# Minibinder variants against a gamma-glutamylcyclotransferase

The target is gamma-glutamylcyclotransferase from Novosphingobium.

Target sequence: MAEPQRFFFYGTLMACSEHPLARRLHRLLRSLGPGYLPGRLVALPDRKGWYPALTDGEGRVAGEVYVPRRGSLTPHELAALDRYEGCLRNARLRSDYWRATLGARLVARVGLQGADLRPRLAVQAYVWSGVLPRAAVPIEDGDFAAWLARTGARAYAGG

Starting binder sequence: RNLLAGYEILQADAIFLGPAGGDEDDFLIEATFLLKSKSGKYYSLIINFIYNLKKKKKLKDISAKEKEITEAEAKKLYKALQ

Computed backbone of the complex, before any changes:
């Protein structure tokens, strides 16, 4: 059960701005900076806006890696994170998505004796677990925020 | 001392192993190199070190292990390092 306490988020962190847990999660986690992982990203429509889903496939997905500010998240805090991620996606854990361990890299380079390296790290990420709806739209560069900006689409304003 | 001096770097990778204690931005990193000498021999080099992500600076070397390897082993390592 020694899962890495590193979390990769590839959507917006502010979808549930008035959700009491959002402020608590921001106080519990700190960013290690931007990262990426292999996979396919799609945008899924809802009447309240669009949200991203990570699936298996070719490609690169942009996101940001977070860690606990102190120690590890408790089981209750992890459950709260899982619910918050469902809120961001109008989705239910175990029905629509899972938290999985995947390999990511930080964008930041580490210089070592003339070599520039981007360290790999195990992260937990939320992965779409079901059949994709026909309305899913590929995000070919794997960057949800950039996709919103260039399409004018509104992010899901969950509830 | 530069452990890579005199070698051609054929491939490299690094793994973030976790926090190193002390400053919250200090991390233990393991770098693996596939090297070729001027005489055509192959080597693996594994370096563990502490790096501060905020300062973008190596703070301390922990270990280094160099091993001559066969061409067959080098092919396997190349694939493992991407």
């Amino acid at each position: 059960m020694a899962e890495p306490q590193r979390f990769f988020f590839y959507g917006t962190l502010m979808a549930c701005s008035e959700h009491p847990l959002a402020r608590r999660l921001h106080r519990l986690l700190r960013s290690l900076g931007p990262g990426y992982l292999p996979g396919r990203l799609v945008a899924l429509p809802d009447r309240k806006g669009w949200y991203p889903a990570l699936t298996d496939g070719e490609g690169r997905v942009a996101g940001e890696v977070y860690v606990p500010r102190r120690g590890s998240l408790t089981p209750h805090e992890l459950a709260a994170l899982d619910r918050y991620e469902g809120c961001l996606r109008n989705a239910r854990l175990r029905s629509d998505y899972w938290r999985a361990t995947l390999g990511a890299r930080l964008v930041a380079r580490v210089g070592l004796q003339g070599a520039d390296l981007r360290p790999r790290l195990a992260v937990q990420a939320y992965v779409w677990s079901g059949v994709l709806p026909r309305a899913a739209v590929p995000i070919e560069d794997g960057d949800f925020a950039a996709w919103l900006a260039r399409t004018g689409a509104r992010a899901y304003a969950g509830g | 001392r530069n452990l890579l001096a005199g070698y051609e770097i054929l491939q490299a990778d690094a793994i973030f192993l976790g926090p190193a204690g002390g400053d919250e931005d200090d991390f233990l990193i393991e770098a693996t190199f596939l090297l070729k000498s001027k005489s055509g021999k192959y080597y693996s080099l594994i370096i563990n070190f502490i790096y501060n992500l905020k300062k973008k600076k190596k703070l301390k070397d922990i270990s280094a292990k160099e091993k001559e390897i066969t061409e067959a082993e080098a092919k396997k390592l190349y694939k493992a390092l991407q």

All structures and binding outcomes here are computational predictions, not measurements.

## Trial 1: F49D

Binder Phe49, in strand 3, rests against target Val110 and Leu112. Replacing it with aspartate is predicted to be harmless. Asp49 keeps only the Leu112 contact, binder Phe33 and Ile47 lose theirs with that leucine, and Ile47 meets target Gln113 instead. The contacts do not explain why losing this much nonpolar packing is tolerated. The starting binder remains the working design.

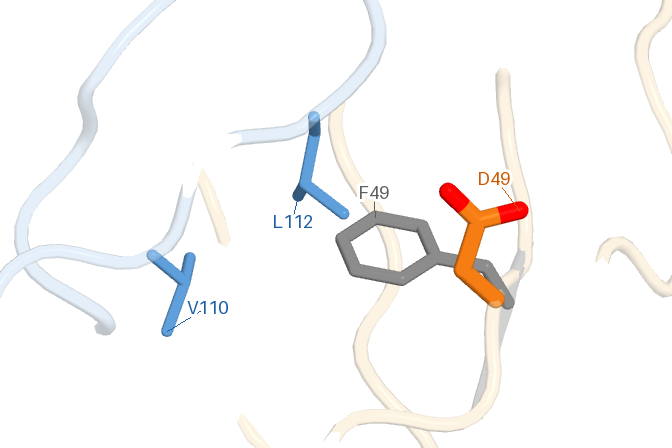
F49D beside target Val110 and Leu112, with the old side chain in gray, the new one in orange and target residues in blue. Dashes in these pictures mark polar contacts in a single prediction; only those that persist from model to model count as bonds in the text.

## Trial 2: R1D

Arg1, in the binder's opening loop, makes a backbone hydrogen bond to target Gln113. With aspartate here, predicted binding is about the same. Asp1 only grazes Gln113, so neither the bond nor the positive charge seems essential. The change is not kept.

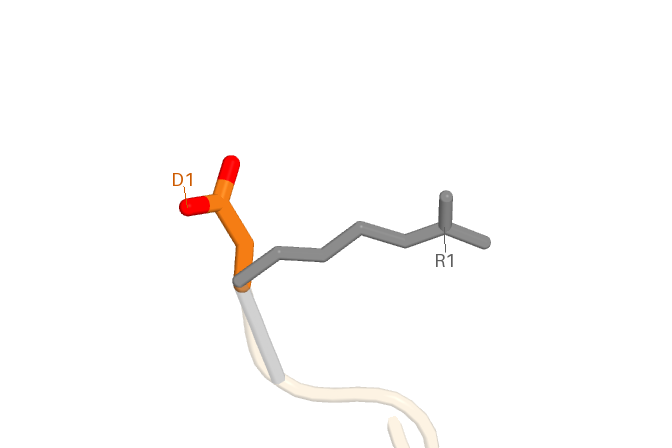
R1D, with no target residue near enough to be drawn.

## Trial 3: R1K

Binder Arg1, with its bond to target Gln113, now becomes lysine, which preserves the charge. Predicted affinity holds steady. Lys1 also loses the bond, and similar results for opposite charges suggest that this terminus contributes little. Arg1 stays.

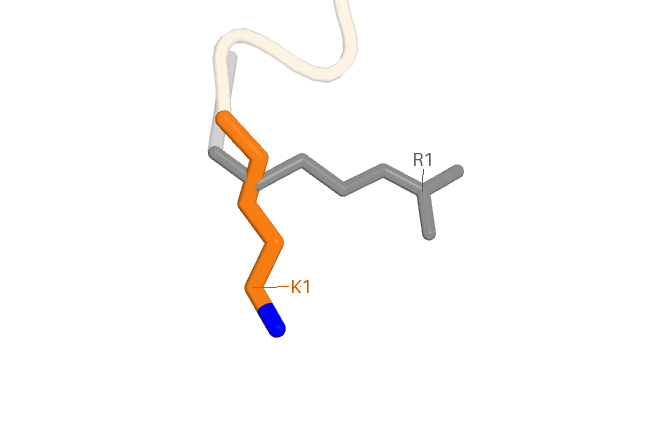
R1K, with no target residue within drawing range.

## Trial 4: I15G

Binder Ile15, in strand 1, lies against target Arg120. Removing its side chain is predicted to leave binding much as it was. Gly15 hardly reaches Arg120, while binder Ala12 gains contact with target Leu117. The neighboring backbone hydrogen bonds probably hold the strand in place without this side chain. The working design keeps Ile15.

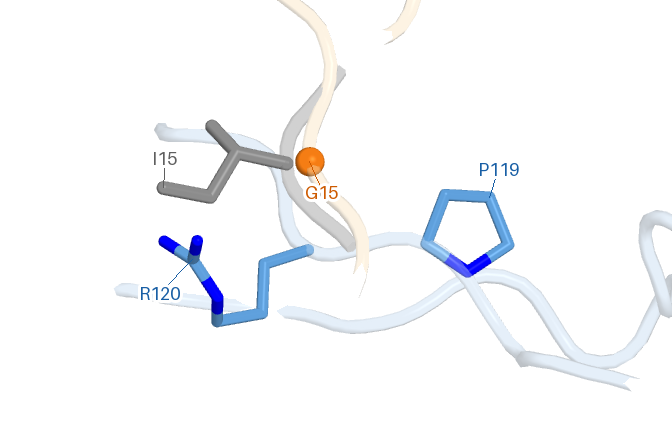
I15G near target Pro119 and Arg120.

## Trial 5: F16I and K58T

Binder Phe16, in strand 1, contacts target Arg6, Leu32 and Leu121, and its backbone hydrogen-bonds to that of Arg120. Binder Lys58, in strand 4, just brushes target Leu112 and Gln113. Together, the changes are predicted to strengthen binding.

Ile16 retains the backbone bond and the Leu121 contact, trading Arg6 and Leu32 for target Pro119. Thr58 lightly touches target Gly111 and Leu112, and binder Ala12 meets target Leu117. Isoleucine and threonine both branch at the beta carbon and favor strands, which may steady this binding surface, but their effects cannot be separated. Both enter the working design.

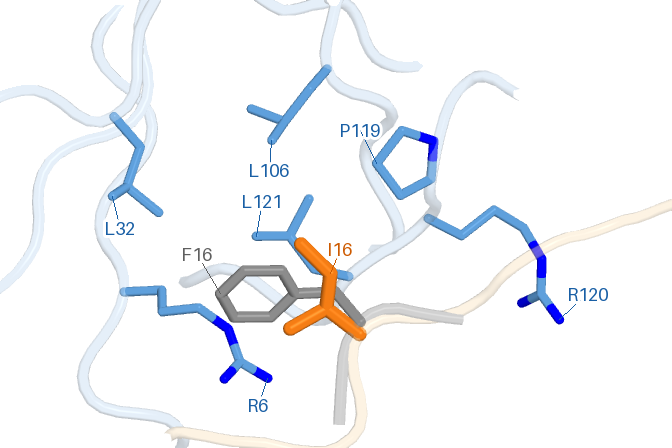
F16I among target Arg6, Leu32, Leu106, Pro119, Arg120 and Leu121.

## Trial 6: F27Y

In binder strand 2, Phe27 leans on target Leu32. Adding a hydroxyl to the ring makes no appreciable difference to predicted binding. Tyr27 holds the same contact, presumably through the ring that both residues share. Phe27 is retained.

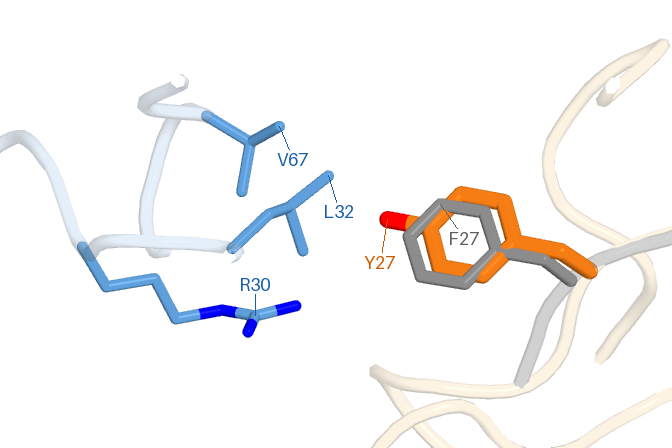
F27Y beside target Arg30, Leu32 and Val67.

## Trial 7: N2H and L3Q

In the binder's opening loop, Asn2 skims target Gln113, while Leu3 sits against it and makes a backbone hydrogen bond to it. The pair of changes is predicted to be harmless. His2 has no stable target contact, Gln3 only brushes Gln113, and binder Ile29 loses contact with target Val110. As at position 1, the loop's hold on Gln113 appears dispensable. Neither change is carried forward.

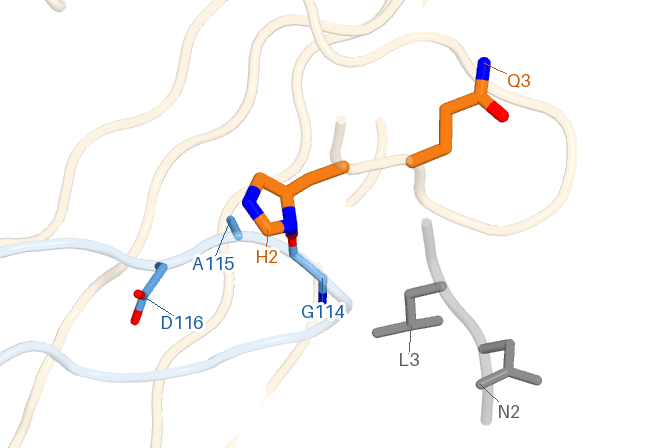
L3Q and N2H near target Gly114, Ala115 and Asp116, with the old binder overlaid on the new pose.

## Trial 8: E24K and F33L

Binder loop residue Glu24 lies against target Arg30, forming a salt bridge and a backbone hydrogen bond. Binder Phe33, in strand 2, covers target Leu112, Ala115 and Leu117. Predicted affinity is essentially unchanged by the two substitutions.

Lys24 keeps the backbone bond and packing but puts a positive charge beside Arg30, and Leu33 scarcely reaches Leu112. Both look like losses, so the contacts do not account for the outcome. The working design stays as it is.

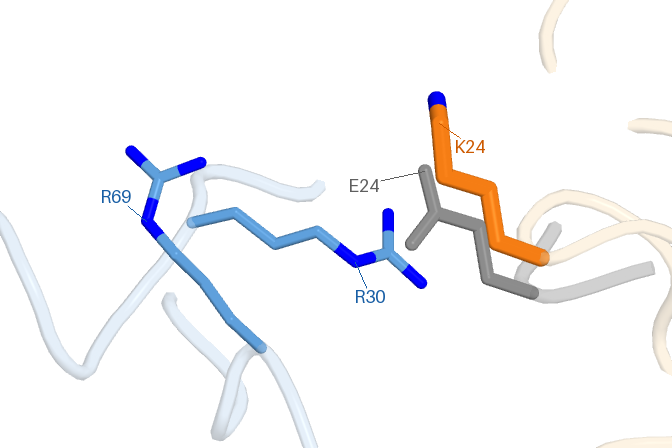
E24K near target Arg30 and Arg69.

## Trial 9: E24D and I29W

Binder Glu24, the partner of target Arg30, is shortened, while Ile29, which touches target Val110 from binder strand 2, is enlarged. Predicted affinity falls.

Asp24 retains only the backbone bond to Arg30. Trp29 contacts Val110 and target Pro119, but binder Ala12, Ala14 and Ile47 lose contact with target Leu117, Pro119 and Leu112, respectively. Since trial 8 tolerates losing the salt bridge, the bulky tryptophan may be disturbing nearby packing, although no variant isolates it. Both changes are dropped.

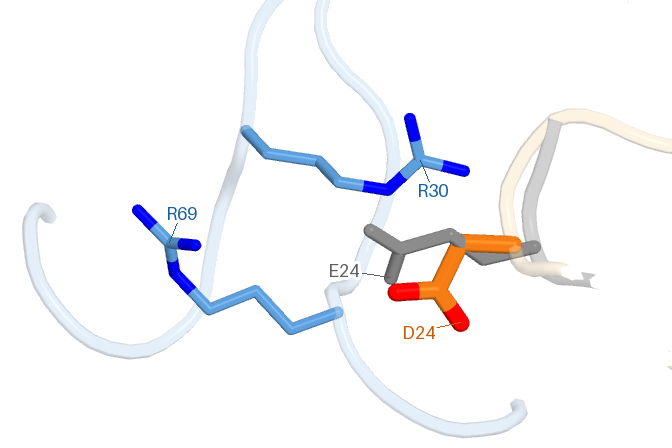
E24D near target Arg30 and Arg69.

## Trial 10: I9V

Binder Ile9, in strand 1, makes glancing contact with target Ala115. Trimming it to valine is predicted to be harmless. Val9 has no lasting target contact, and there was probably little to lose at this peripheral site. Ile9 remains.

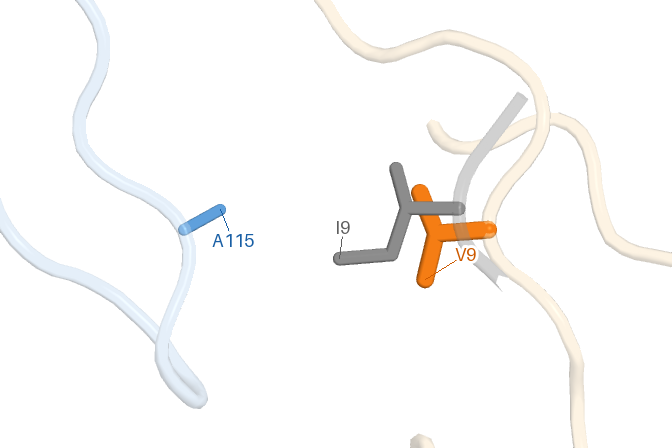
I9V beside target Ala115.

## Trial 11: D61I

Binder Asp61, in strand 4, has no consistent contact with the target. With isoleucine in its place, predicted binding is stronger.

Ile61 itself only grazes target Gln113. Elsewhere, binder Thr58 gains a hydrogen bond to the backbone of target Gly111, and binder Ala12 loses contact with target Leu117. The benefit may be indirect: isoleucine suits a strand better than aspartate does and could help position Thr58. The change joins the working design.

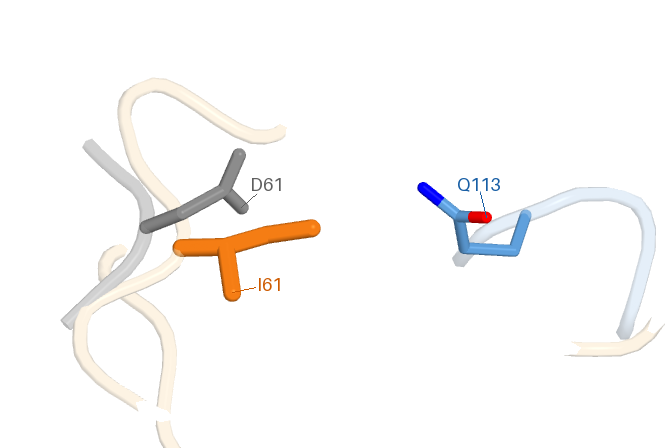
D61I beside target Gln113.

## Trial 12: I15E

Binder Ile15, which rests on target Arg120, becomes glutamate. Predicted affinity stays level. Glu15 preserves the packing and adds a salt bridge to Arg120. That arginine already pairs with binder Asp13, so a second acid may barely repay the cost of shedding water. The change is not adopted.

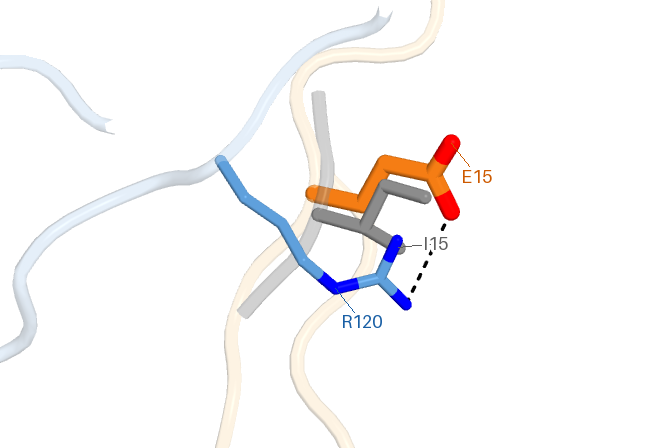
I15E beside target Arg120.

## Trial 13: I29L

Binder Ile29, against target Val110, is exchanged for its isomer leucine. The swap is predicted to have little effect on binding. Leu29 maintains the contact, suggesting that a nonpolar side chain of this size fits with either branching pattern. The working design keeps Ile29.

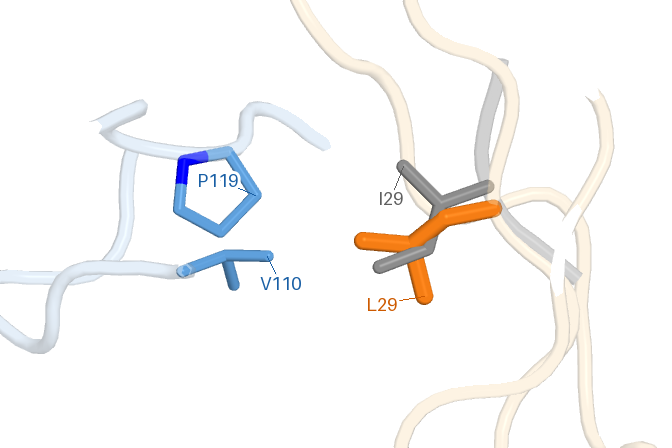
I29L near target Val110 and Pro119.

## Trial 14: I9F and D25E

Binder Ile9 lightly touches target Ala115, and binder loop residue Asp25 forms a salt bridge with target Arg30. Enlarging both is predicted to impair binding. Phe9 finds no stable target contact and Glu25 keeps the salt bridge, so the contacts offer no clear explanation. The ring might fit the binder poorly, or the longer acid might cost more to hold still, but neither is tested alone. Both are discarded.

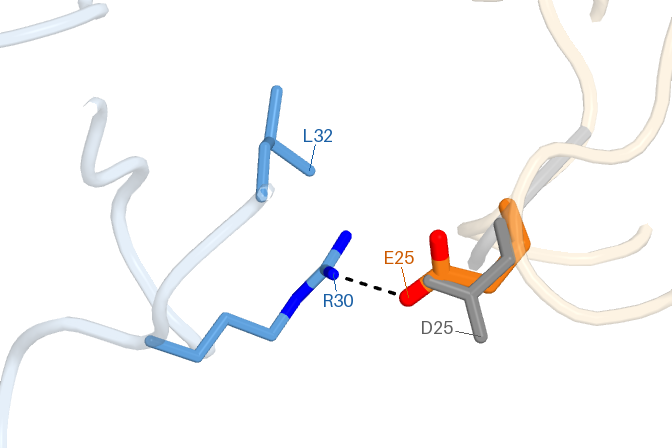
D25E near target Arg30 and Leu32.

## Trial 15: L3Y and F27Y

Binder Leu3 makes a backbone hydrogen bond to target Gln113, and binder Phe27 contacts target Leu32. With tyrosine at both positions, predicted binding is about the same. Both interactions persist, probably because one uses the backbone and the other an aromatic ring that is still present. Neither change is kept.

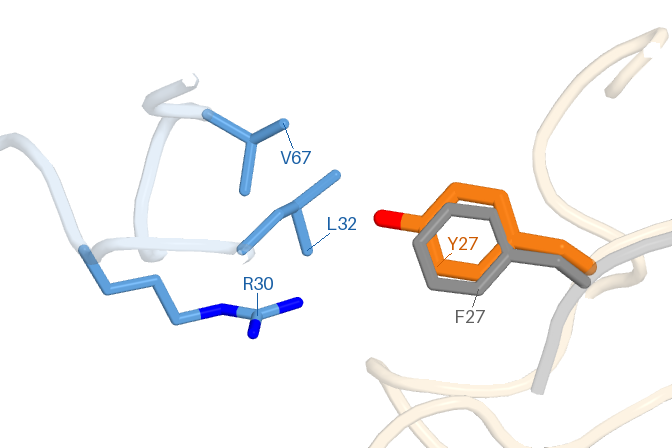
F27Y with target Arg30, Leu32 and Val67.

## The resulting design

The highest-ranked design in the series carries F16I, K58T and D61I, and its predicted binding is far stronger than that of the starting binder. Its interface is modelled with confidence.

Final binder sequence: RNLLAGYEILQADAIILGPAGGDEDDFLIEATFLLKSKSGKYYSLIINFIYNLKKKKTLKIISAKEKEITEAEAKKLYKALQ

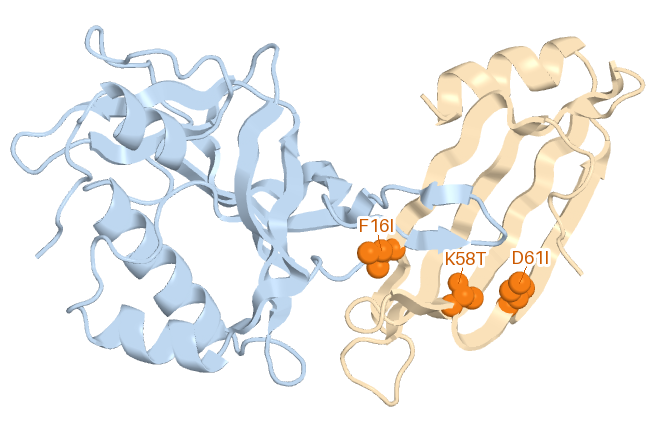
The whole final complex, with the target in pale blue, the binder in pale orange and side chains that differ from the start as orange spheres.

## What this target wants from a binder

The predictions favor a binder strand that pairs with the target backbone at Arg120, here through binder Ala14 and Ile16. They also favor beta-branched strand residues: Ile16 and Thr58, tested as a pair, and Ile61, which appears to act indirectly.

Nonpolar contacts surround this pairing. Binder Phe27 meets target Leu32, binder Ile29, Phe49 and Tyr51 meet target Val110, and binder Phe33, Ile47 and Phe49 meet target Leu112. Position 27 accepts phenylalanine or tyrosine, and position 29 isoleucine or leucine. The rings at 33 and 49 can each be lost with little predicted cost.

Binder acids face the target's arginines: Asp13 pairs with Arg105 and Arg120, and Glu24 and Asp25 with Arg30. Asp13 is never varied, the bridge from position 24 appears dispensable, and an extra one from position 15 brings no predicted gain. Changes at binder positions 1 to 3 also matter little.

The predictions disfavor Trp29 combined with Asp24, and Phe9 combined with Glu25. They support keeping medium-sized aliphatic residues at binder positions 9 and 29, along with the existing Glu24 and Asp25.